Designing a minibinder against exosporium protein C

The target is exosporium protein C from Paenibacillus: MAQLIDYNVSVPAVVTNQVAIELPLTPNKAILSQLGIFVLPQFAHNNRVQLVATFGGQGTSGIPRFLFRVFRDNQEIYYIEQGFETGYEHFGIATFQVIDINVPAGAHAYTFYVENLQPGATGQIIGPMNVSAAVYAV

The starting binder is: SISDAHFANLREQATQQARRALRKGYSEEDIGELLRNMLQIMVDAHEDGDVSEDQLDRYRAFLNQLYEDFKAQ

Co-folded model of the target and the binder:
């Protein structure tokens, strides 16, 4: 049976329009959120980390392509892309899950980034912004 | 560079993560490792041109002070 051994959250923004974080054009990226976990040595080889993230975004010119990137410490472990059309879908919410497996012992930071893949277009993260990590011994 | 509001938000996030680690009884060493990981993320952002040298210097000083404050508790 999986055992919840740690749970952490980061909630940098609770509502839409609470922030205005410009998406830099690739290969630059903007830091959105960081949160920490700690893995005791006895759980290092038999754990799962479930991350859930929600970021509200807005296209501000053209059709930006939002690339969300997730790192454990300095290692990229996940990414997804979300597009918004100018007009009808220029406000949107990206919610995604990340599963990390057998995280080594010690303190770790998960960092969530965003960047724009579309030259000539612009976008922002406007909120909400929240992430959670649930650490299970398995 | 990032906006002042964004930078302040990142500092508040780091404070909350350190405060949580202290409440959970993590050692001084483990809190230090967490903060060093967070600092390295900002170092990498500076090397990539995403934050200014001034922002990096201010963030480093902030994390060093945060560590010393929690170490004294």
């Amino acid at each position: 049976m999986a055992q919840l051994i740690d749970y952490n959250v980061s909630v940098p923004a609770v509502v839409t329009n609470q922030v205005a974080i410009e998406l830099p054009l690739t290969p630059n990226k903007a830091i959105l959120s960081q949160l920490g976990i700690f893995v005791l040595p006895q759980f290092a080889h038999n754990n799962r980390v479930q991350l859930v993230a929600t970021f509200g975004g807005q296209g501000t010119s053209g059709i930006p392509r939002f690339l969300f990137r997730v790192f454990r410490d300095n290692q990229e472990i996940y990414y997804i892309e979300q597009g918004f059309e100018t007009g009808y879908e220029h406000f949107g919410i990206a919610t995604f899950q990340v599963i990390d497996i057998n995280v080594p012992a010690g303190a770790h930071a998960y960092t969530f980034y965003v960047e724009n893949l579309q030259p000539g277009a612009t976008g922002q993260i406007i909120g909400p912004m929240n992430v959670s990590a649930a650490v299970y011994a398995v | 560079s990032i906006s002042d509001a964004h930078f302040a938000n990142l500092r508040e996030q780091a404070t909350q993560q350190a405060r949580r680690a202290l409440r959970k009884g993590y050692s001084e060493e483990d809190i230090g490792e967490l903060l060093r990981n967070m600092l390295q993320i900002m170092v990498d952002a500076h090397e990539d041109g995403d934050v200014s040298e001034d922002q990096l210097d201010r963030y480093r000083a902030f994390l060093n002070q945060l560590y010393e404050d929690f170490k004294a508790q």

Every structure and outcome here is a prediction, with no binding measurements behind it.

What does N9E+Q17T+R20T+I41L do to the starting binder? It is predicted to be very harmful. Originally, the binder's N9, Q17 and R20 hydrogen bond to the target's backbone, R20 forms a salt bridge with target D6, and I41 rests against target I31 and T111. The altered binder cannot be placed reliably, so its contacts are unknown and no one change can be blamed. The start remains the working design.

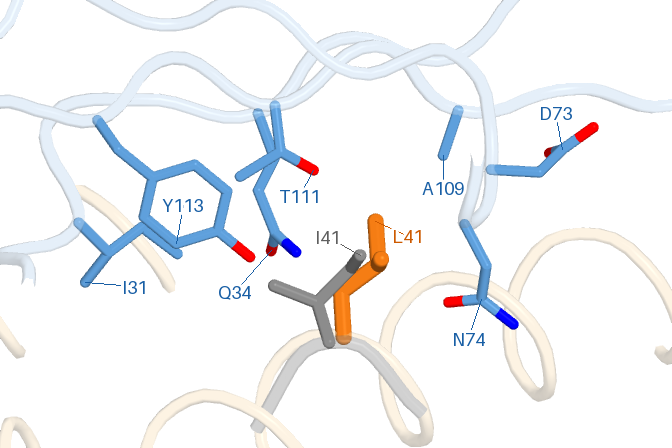
I41L among target residues including I31, T111 and Y113, with the old side chain gray, the new one orange and the target's residues blue. Throughout, dashed lines are the polar contacts of just the one model drawn; the text goes by what most predictions agree on, which may be fewer bonds.

How about A45S, on the binder's second helix? This change is predicted to be helpful, and it enters the working design. Alanine only grazes target I31, while serine also brushes target Y113. Elsewhere, binder H6 gains contact with target L32, and binder D50 hydrogen bonds to target N28, so the benefit may come from a small shift in how the binder sits.

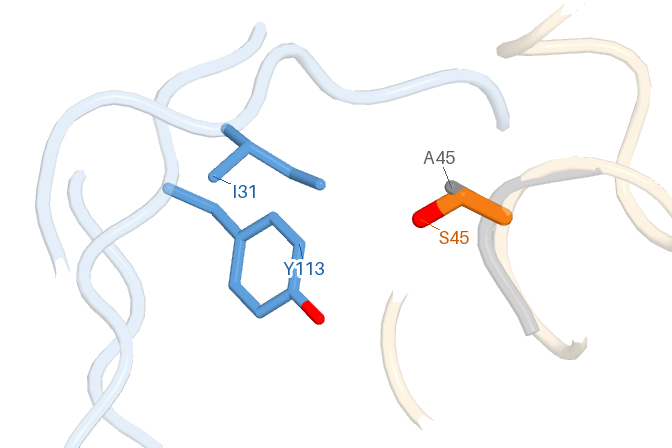
A45S beside target I31 and Y113.

Does K24R+M38I make a difference? The pair is predicted to be neutral and is not kept. Arginine turns a faint contact with target D6 into a salt bridge, but isoleucine loosens methionine's hold on target Q34, and the new H6 and D50 contacts disappear. The gains and losses may cancel.

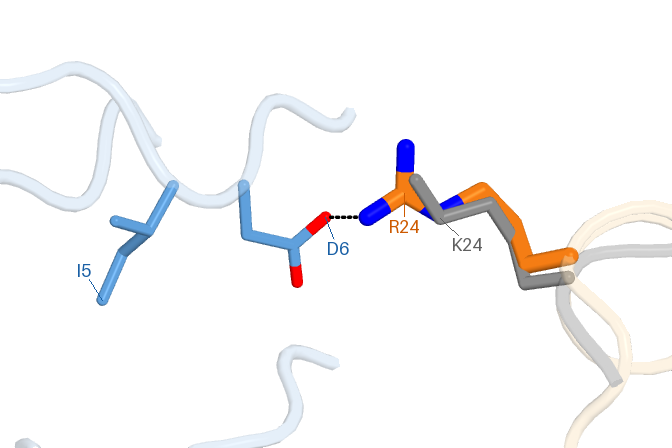
K24R beside target I5 and D6.

What comes of Q17V+Y26F+I41V+S45R? This design is predicted to be strongly deleterious and is dropped. Binder Q17 hydrogen bonds to target N8 and the backbone of V9 and G36, which valine's hydrocarbon side chain cannot do. Phenylalanine stays against target F38 but lacks the hydroxyl that bonded to D6. Position 41 touches lightly either way, and R45 puts a positive charge near target K29. Lost hydrogen bonds and charge repulsion could both contribute.

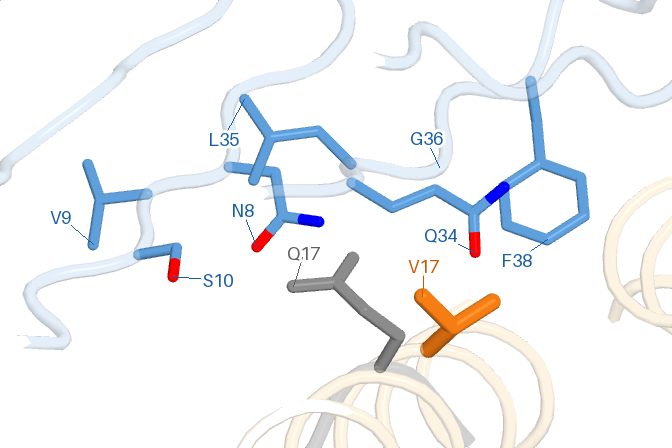
Q17V with nearby target residues, including N8, V9 and G36.

And R20Y+D50Q? These changes are predicted to be beneficial, and both are carried forward. Tyrosine replaces the salt bridge to target D6 with a hydrogen bond and still lies against N8. In the binder's loop, glutamine gives up aspartate's hydrogen bonds to target N28 and K29 and settles against target P24 and N28. The contacts do not readily explain the gain.

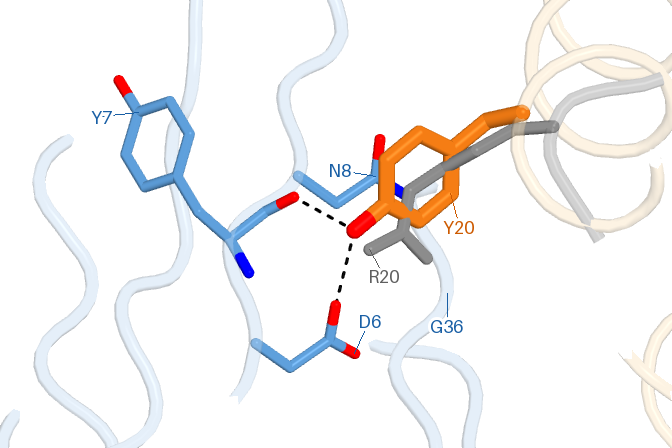
R20Y beside target D6, Y7, N8 and G36.

How does the binder respond to Q13L+N37Y? The effect is predicted to be very harmful, so the working design stands. Binder Q13 hydrogen bonds to the backbone of target L32 and Q34, and binder N37 to target D73 and the A107 backbone. Both replacements touch the target but make none of those bonds. Exposed backbone groups on a strand need polar partners, and simply covering them is probably a poor substitute.

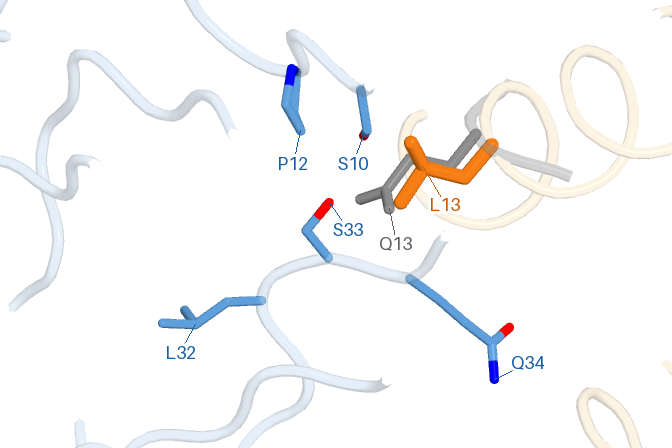
Q13L with target P12, L32, S33 and Q34.

What if the changes are L10F+Q50L? Together they are predicted to be highly deleterious, and neither stays. Binder L10 had leaned on target I31, and binder Q50 on target P24 and N28, but now no dependable bound arrangement emerges. Phenylalanine might crowd the interface, though there are no new contacts to check that against.

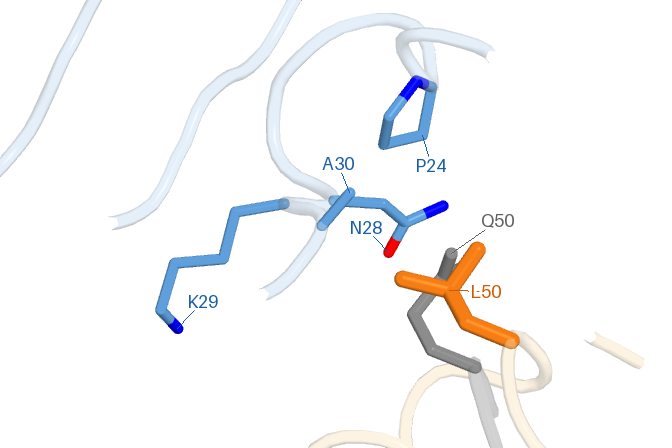
Q50L beside target P24, N28, K29 and A30.

Where does K24R+L34I lead? It is predicted to be harmful and is set aside. Arginine again forms a salt bridge with target D6, while binder position 34 moves its contact from target A109 to F38. The binder's E33 and N37 lose their links to target A107, and its D48 loses a salt bridge to target K29. Isoleucine, branched near the backbone, may unseat the second helix.

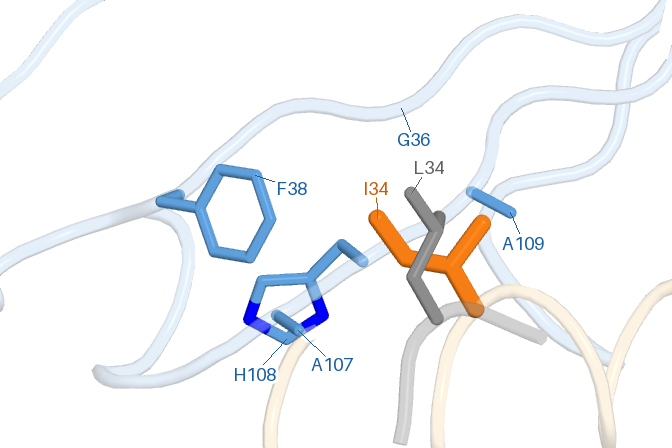
L34I with nearby target residues, including F38, A107 and A109.

What is the effect of Y20L+D30L+I41T+S45F? The set is predicted to be harmless but no improvement, so the working design is unchanged. Binder L20 loses tyrosine's hydrogen bond to target D6, and binder L30 meets target F38 as aspartate did. Threonine trades contact with target I31 for a hydrogen bond to Q34, while phenylalanine spreads across target K29, A30, I31 and Y113. That extra contact may offset the losses.

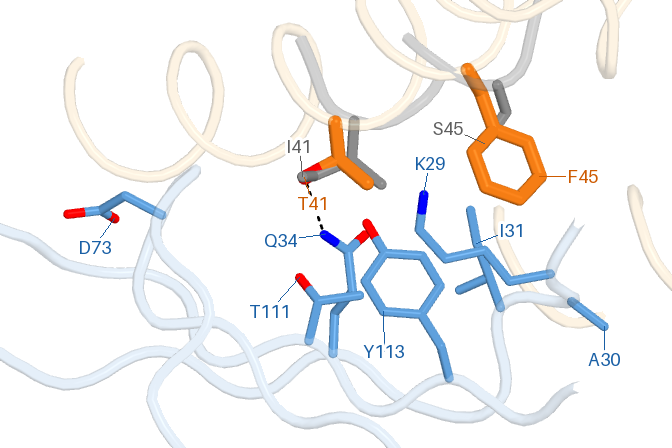
I41T+S45F among target residues including K29, I31, Q34 and Y113.

How does Q17H+L34M fare? It is predicted to be severely harmful and goes no further. Histidine keeps the hydrogen bond to target N8 but bonds to the backbone at Q34 instead of V9 and G36. Methionine loses leucine's contact with target A109, and binder Q13 lets go of the target's L32 backbone. A rigid ring may fit position 17 less well than an amide, although either change could be responsible.

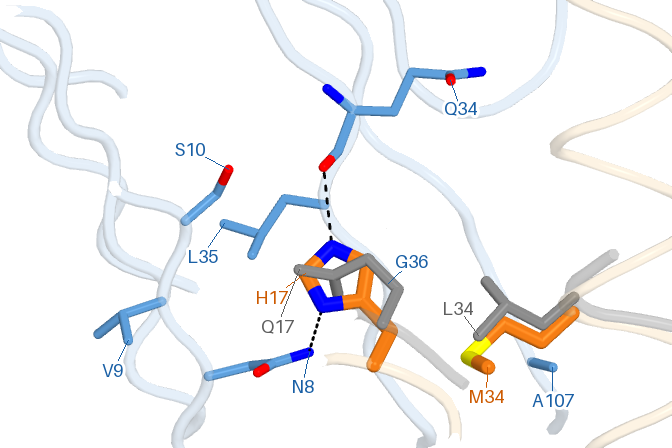
Q17H+L34M among target residues including N8, Q34, G36 and A107.

What about Q17N+Q50M? This pair is predicted to be helpful and joins the working design. Asparagine keeps an amide on a shorter arm, preserving the bonds to target N8 and G36 while switching a backbone bond from V9 to Q34. Methionine lies against target P24 and N28, as glutamine did, and binder Q13 regains a hydrogen bond to target S33. A better seated first helix or a more hydrophobic loop contact could each account for the gain.

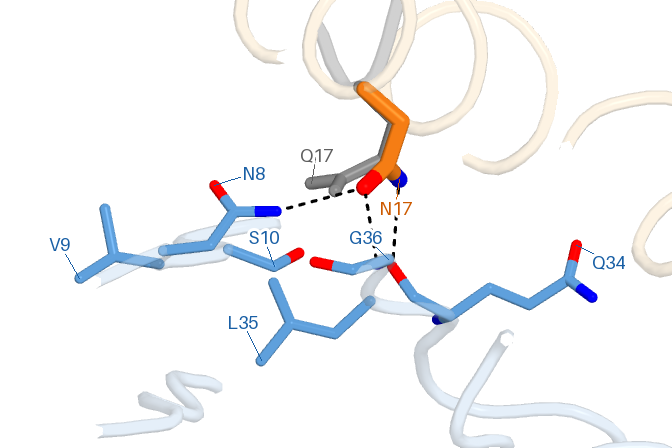
Q17N with nearby target residues, including N8, Q34, L35 and G36.

What happens with D30G+M50I? The combination is predicted to be deleterious and is left behind. Glycine removes the side chain that met target F38, and it generally makes helices less stable. Isoleucine retains methionine's partners, target P24 and N28. The binder's L34, N37 and I41 all lose contacts, which suggests a disturbed second helix.

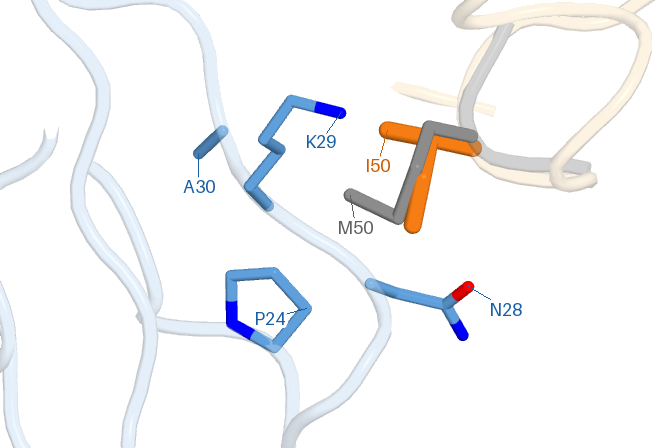
M50I beside target P24, N28, K29 and A30.

Does M38L+Y59R matter? It is predicted to be very harmful, and the working design stays. Leucine keeps methionine's contact with target Q34, but binder Y59 had hydrogen bonded to that same residue, and arginine finds no lasting partner. Binder N37 also loses its bond to target A107. Losing the third helix's link to the target is a plausible cause, though it is not tested alone.

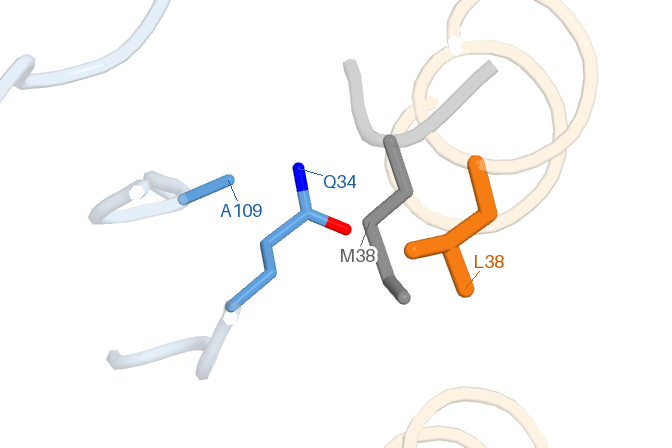
M38L beside target Q34 and A109.

What does N37Q+I41W bring? The result is predicted to be harmful, so neither change is adopted. Glutamine touches target D73 but loses asparagine's hydrogen bonds to it and to the A107 backbone. Tryptophan keeps isoleucine's contacts with target Q34, T111 and Y113 but not I31. Its bulk may push the helix away, which would fit binder E33 also parting from target A107.

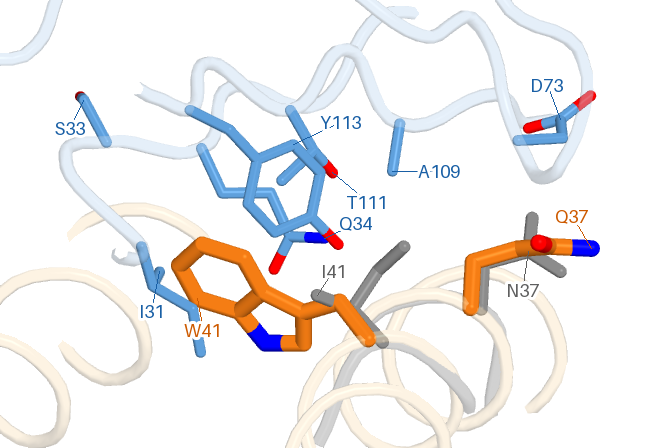
N37Q+I41W among target residues including Q34, D73, T111 and Y113.

And N17S on its own? This single change is predicted to be strongly deleterious, so asparagine stays. Serine still hydrogen bonds to target N8 and G36, but loses the Q34 backbone bond and the contact with L35. One helical turn away, binder Q13 slips from target P12 and L32. Serine seems too short to replace an amide, which can bridge several backbone groups.

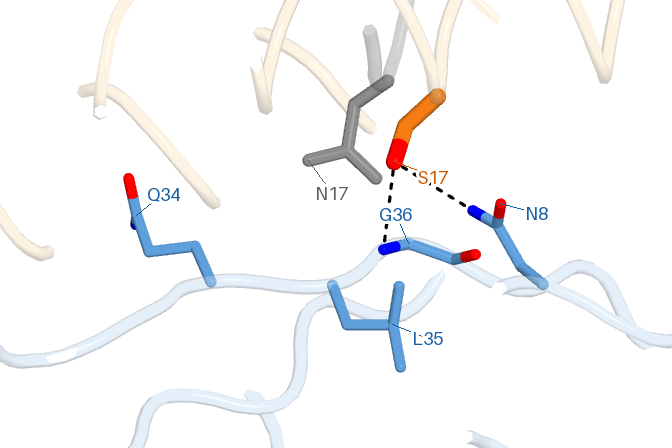
N17S beside target N8, Q34, L35 and G36.

How does Y20H+I31L+N37K+I41A turn out? It is predicted to be beneficial and becomes the working design. Histidine preserves the hydrogen bond to target D6, and binder position 31 has no steady contact before or after. Lysine forms a salt bridge with target D73 while keeping the A107 backbone bond. Alanine only skims the patch isoleucine covered, but the backbone of binder M38 now bonds to target Q34, and binder K24 to the backbone of target I5. The charge pair and a closer approach of the helix are both possible explanations.

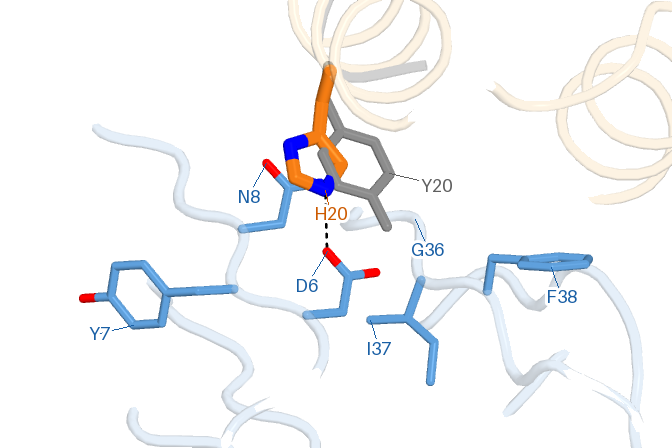
Y20H with nearby target residues, including D6, Y7 and N8.

What does H6Q do? It is predicted to be neutral, and histidine is retained. Glutamine keeps the contact with target I21 and the bond to the I31 backbone, and it hydrogen bonds to the backbone of target L32, where histidine simply rested. Binder Q13 loses its own bond to that backbone, so the exchange may be an even one.

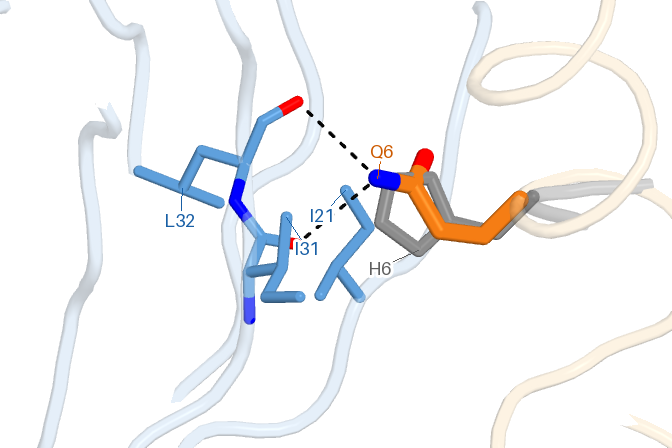
H6Q beside target I21, I31 and L32.

What follows from H6W+Q13G+L34Q+A41F? This design is predicted to be highly harmful and is discarded. Tryptophan adds contacts with target P12 and M129, glutamine bonds to the backbone of target I37 and H108, and phenylalanine covers target F71, D73, T111 and Y113. But glycine erases everything binder Q13 did, and the binder's N17 and Y59 lose their bonds to target Q34. The added contacts apparently cannot make up for that central network.

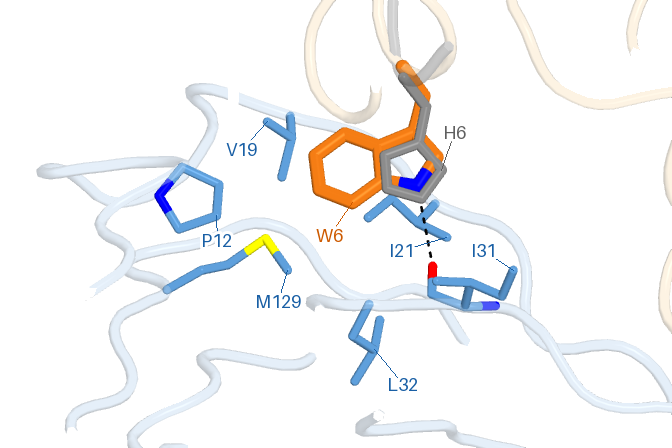
H6W among target residues including P12, I21, L32 and M129.

The best design overall carries Q17N+R20H+I31L+N37K+I41A+A45S+D50M and is predicted to be far better than the start, with a confidently modelled interface: SISDAHFANLREQATQNARHALRKGYSEEDLGELLRKMLQAMVDSHEDGMVSEDQLDRYRAFLNQLYEDFKAQ

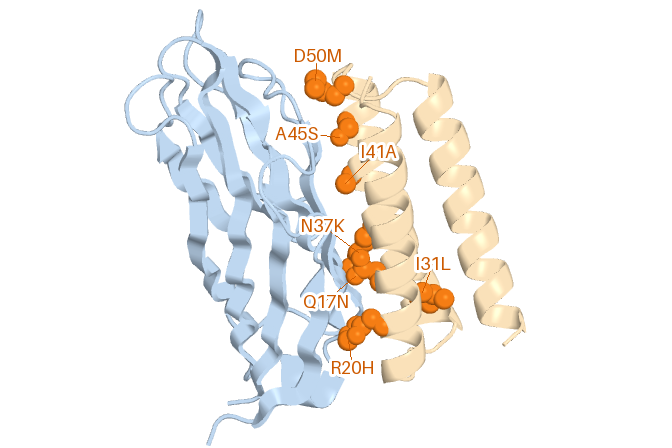
The final complex, with the target pale blue, the binder pale orange and the side chains that differ from the start as orange spheres.

Above all, the predictions favor a binder that offers hydrogen bonds to the target's strand backbone from I31 to G36. On the first helix, that means amides: glutamine at 13, and asparagine or glutamine at 17. Position 17 has the firmest evidence, since serine alone is very costly there. Position 6 accepts histidine or glutamine, and L10 provides a hydrophobic contact with target I31. Position 20 keeps a polar link to target D6 in every working design, though it need not be a salt bridge.

Further along the binder, the favored arrangement has leucine at 34, methionine at 38 and tyrosine at 59 around target Q34, G36 and A109. Lysine at 37 reaches both target D73 and the A107 backbone, and every design seen to lose that backbone bond fares worse. Small residues suffice at 41 and 45, D48 pairs with target K29, and methionine at 50 lies against the target's loop at P24 and N28. Most of these preferences come from grouped changes and are less certain.

The predictions argue against removing the amides at 13 and 17, and more tentatively against large aromatics at 41, glycine within the contacting helices and a positive charge beside target K29. Extra surface contact does not appear to repay the loss of the central hydrogen bonds.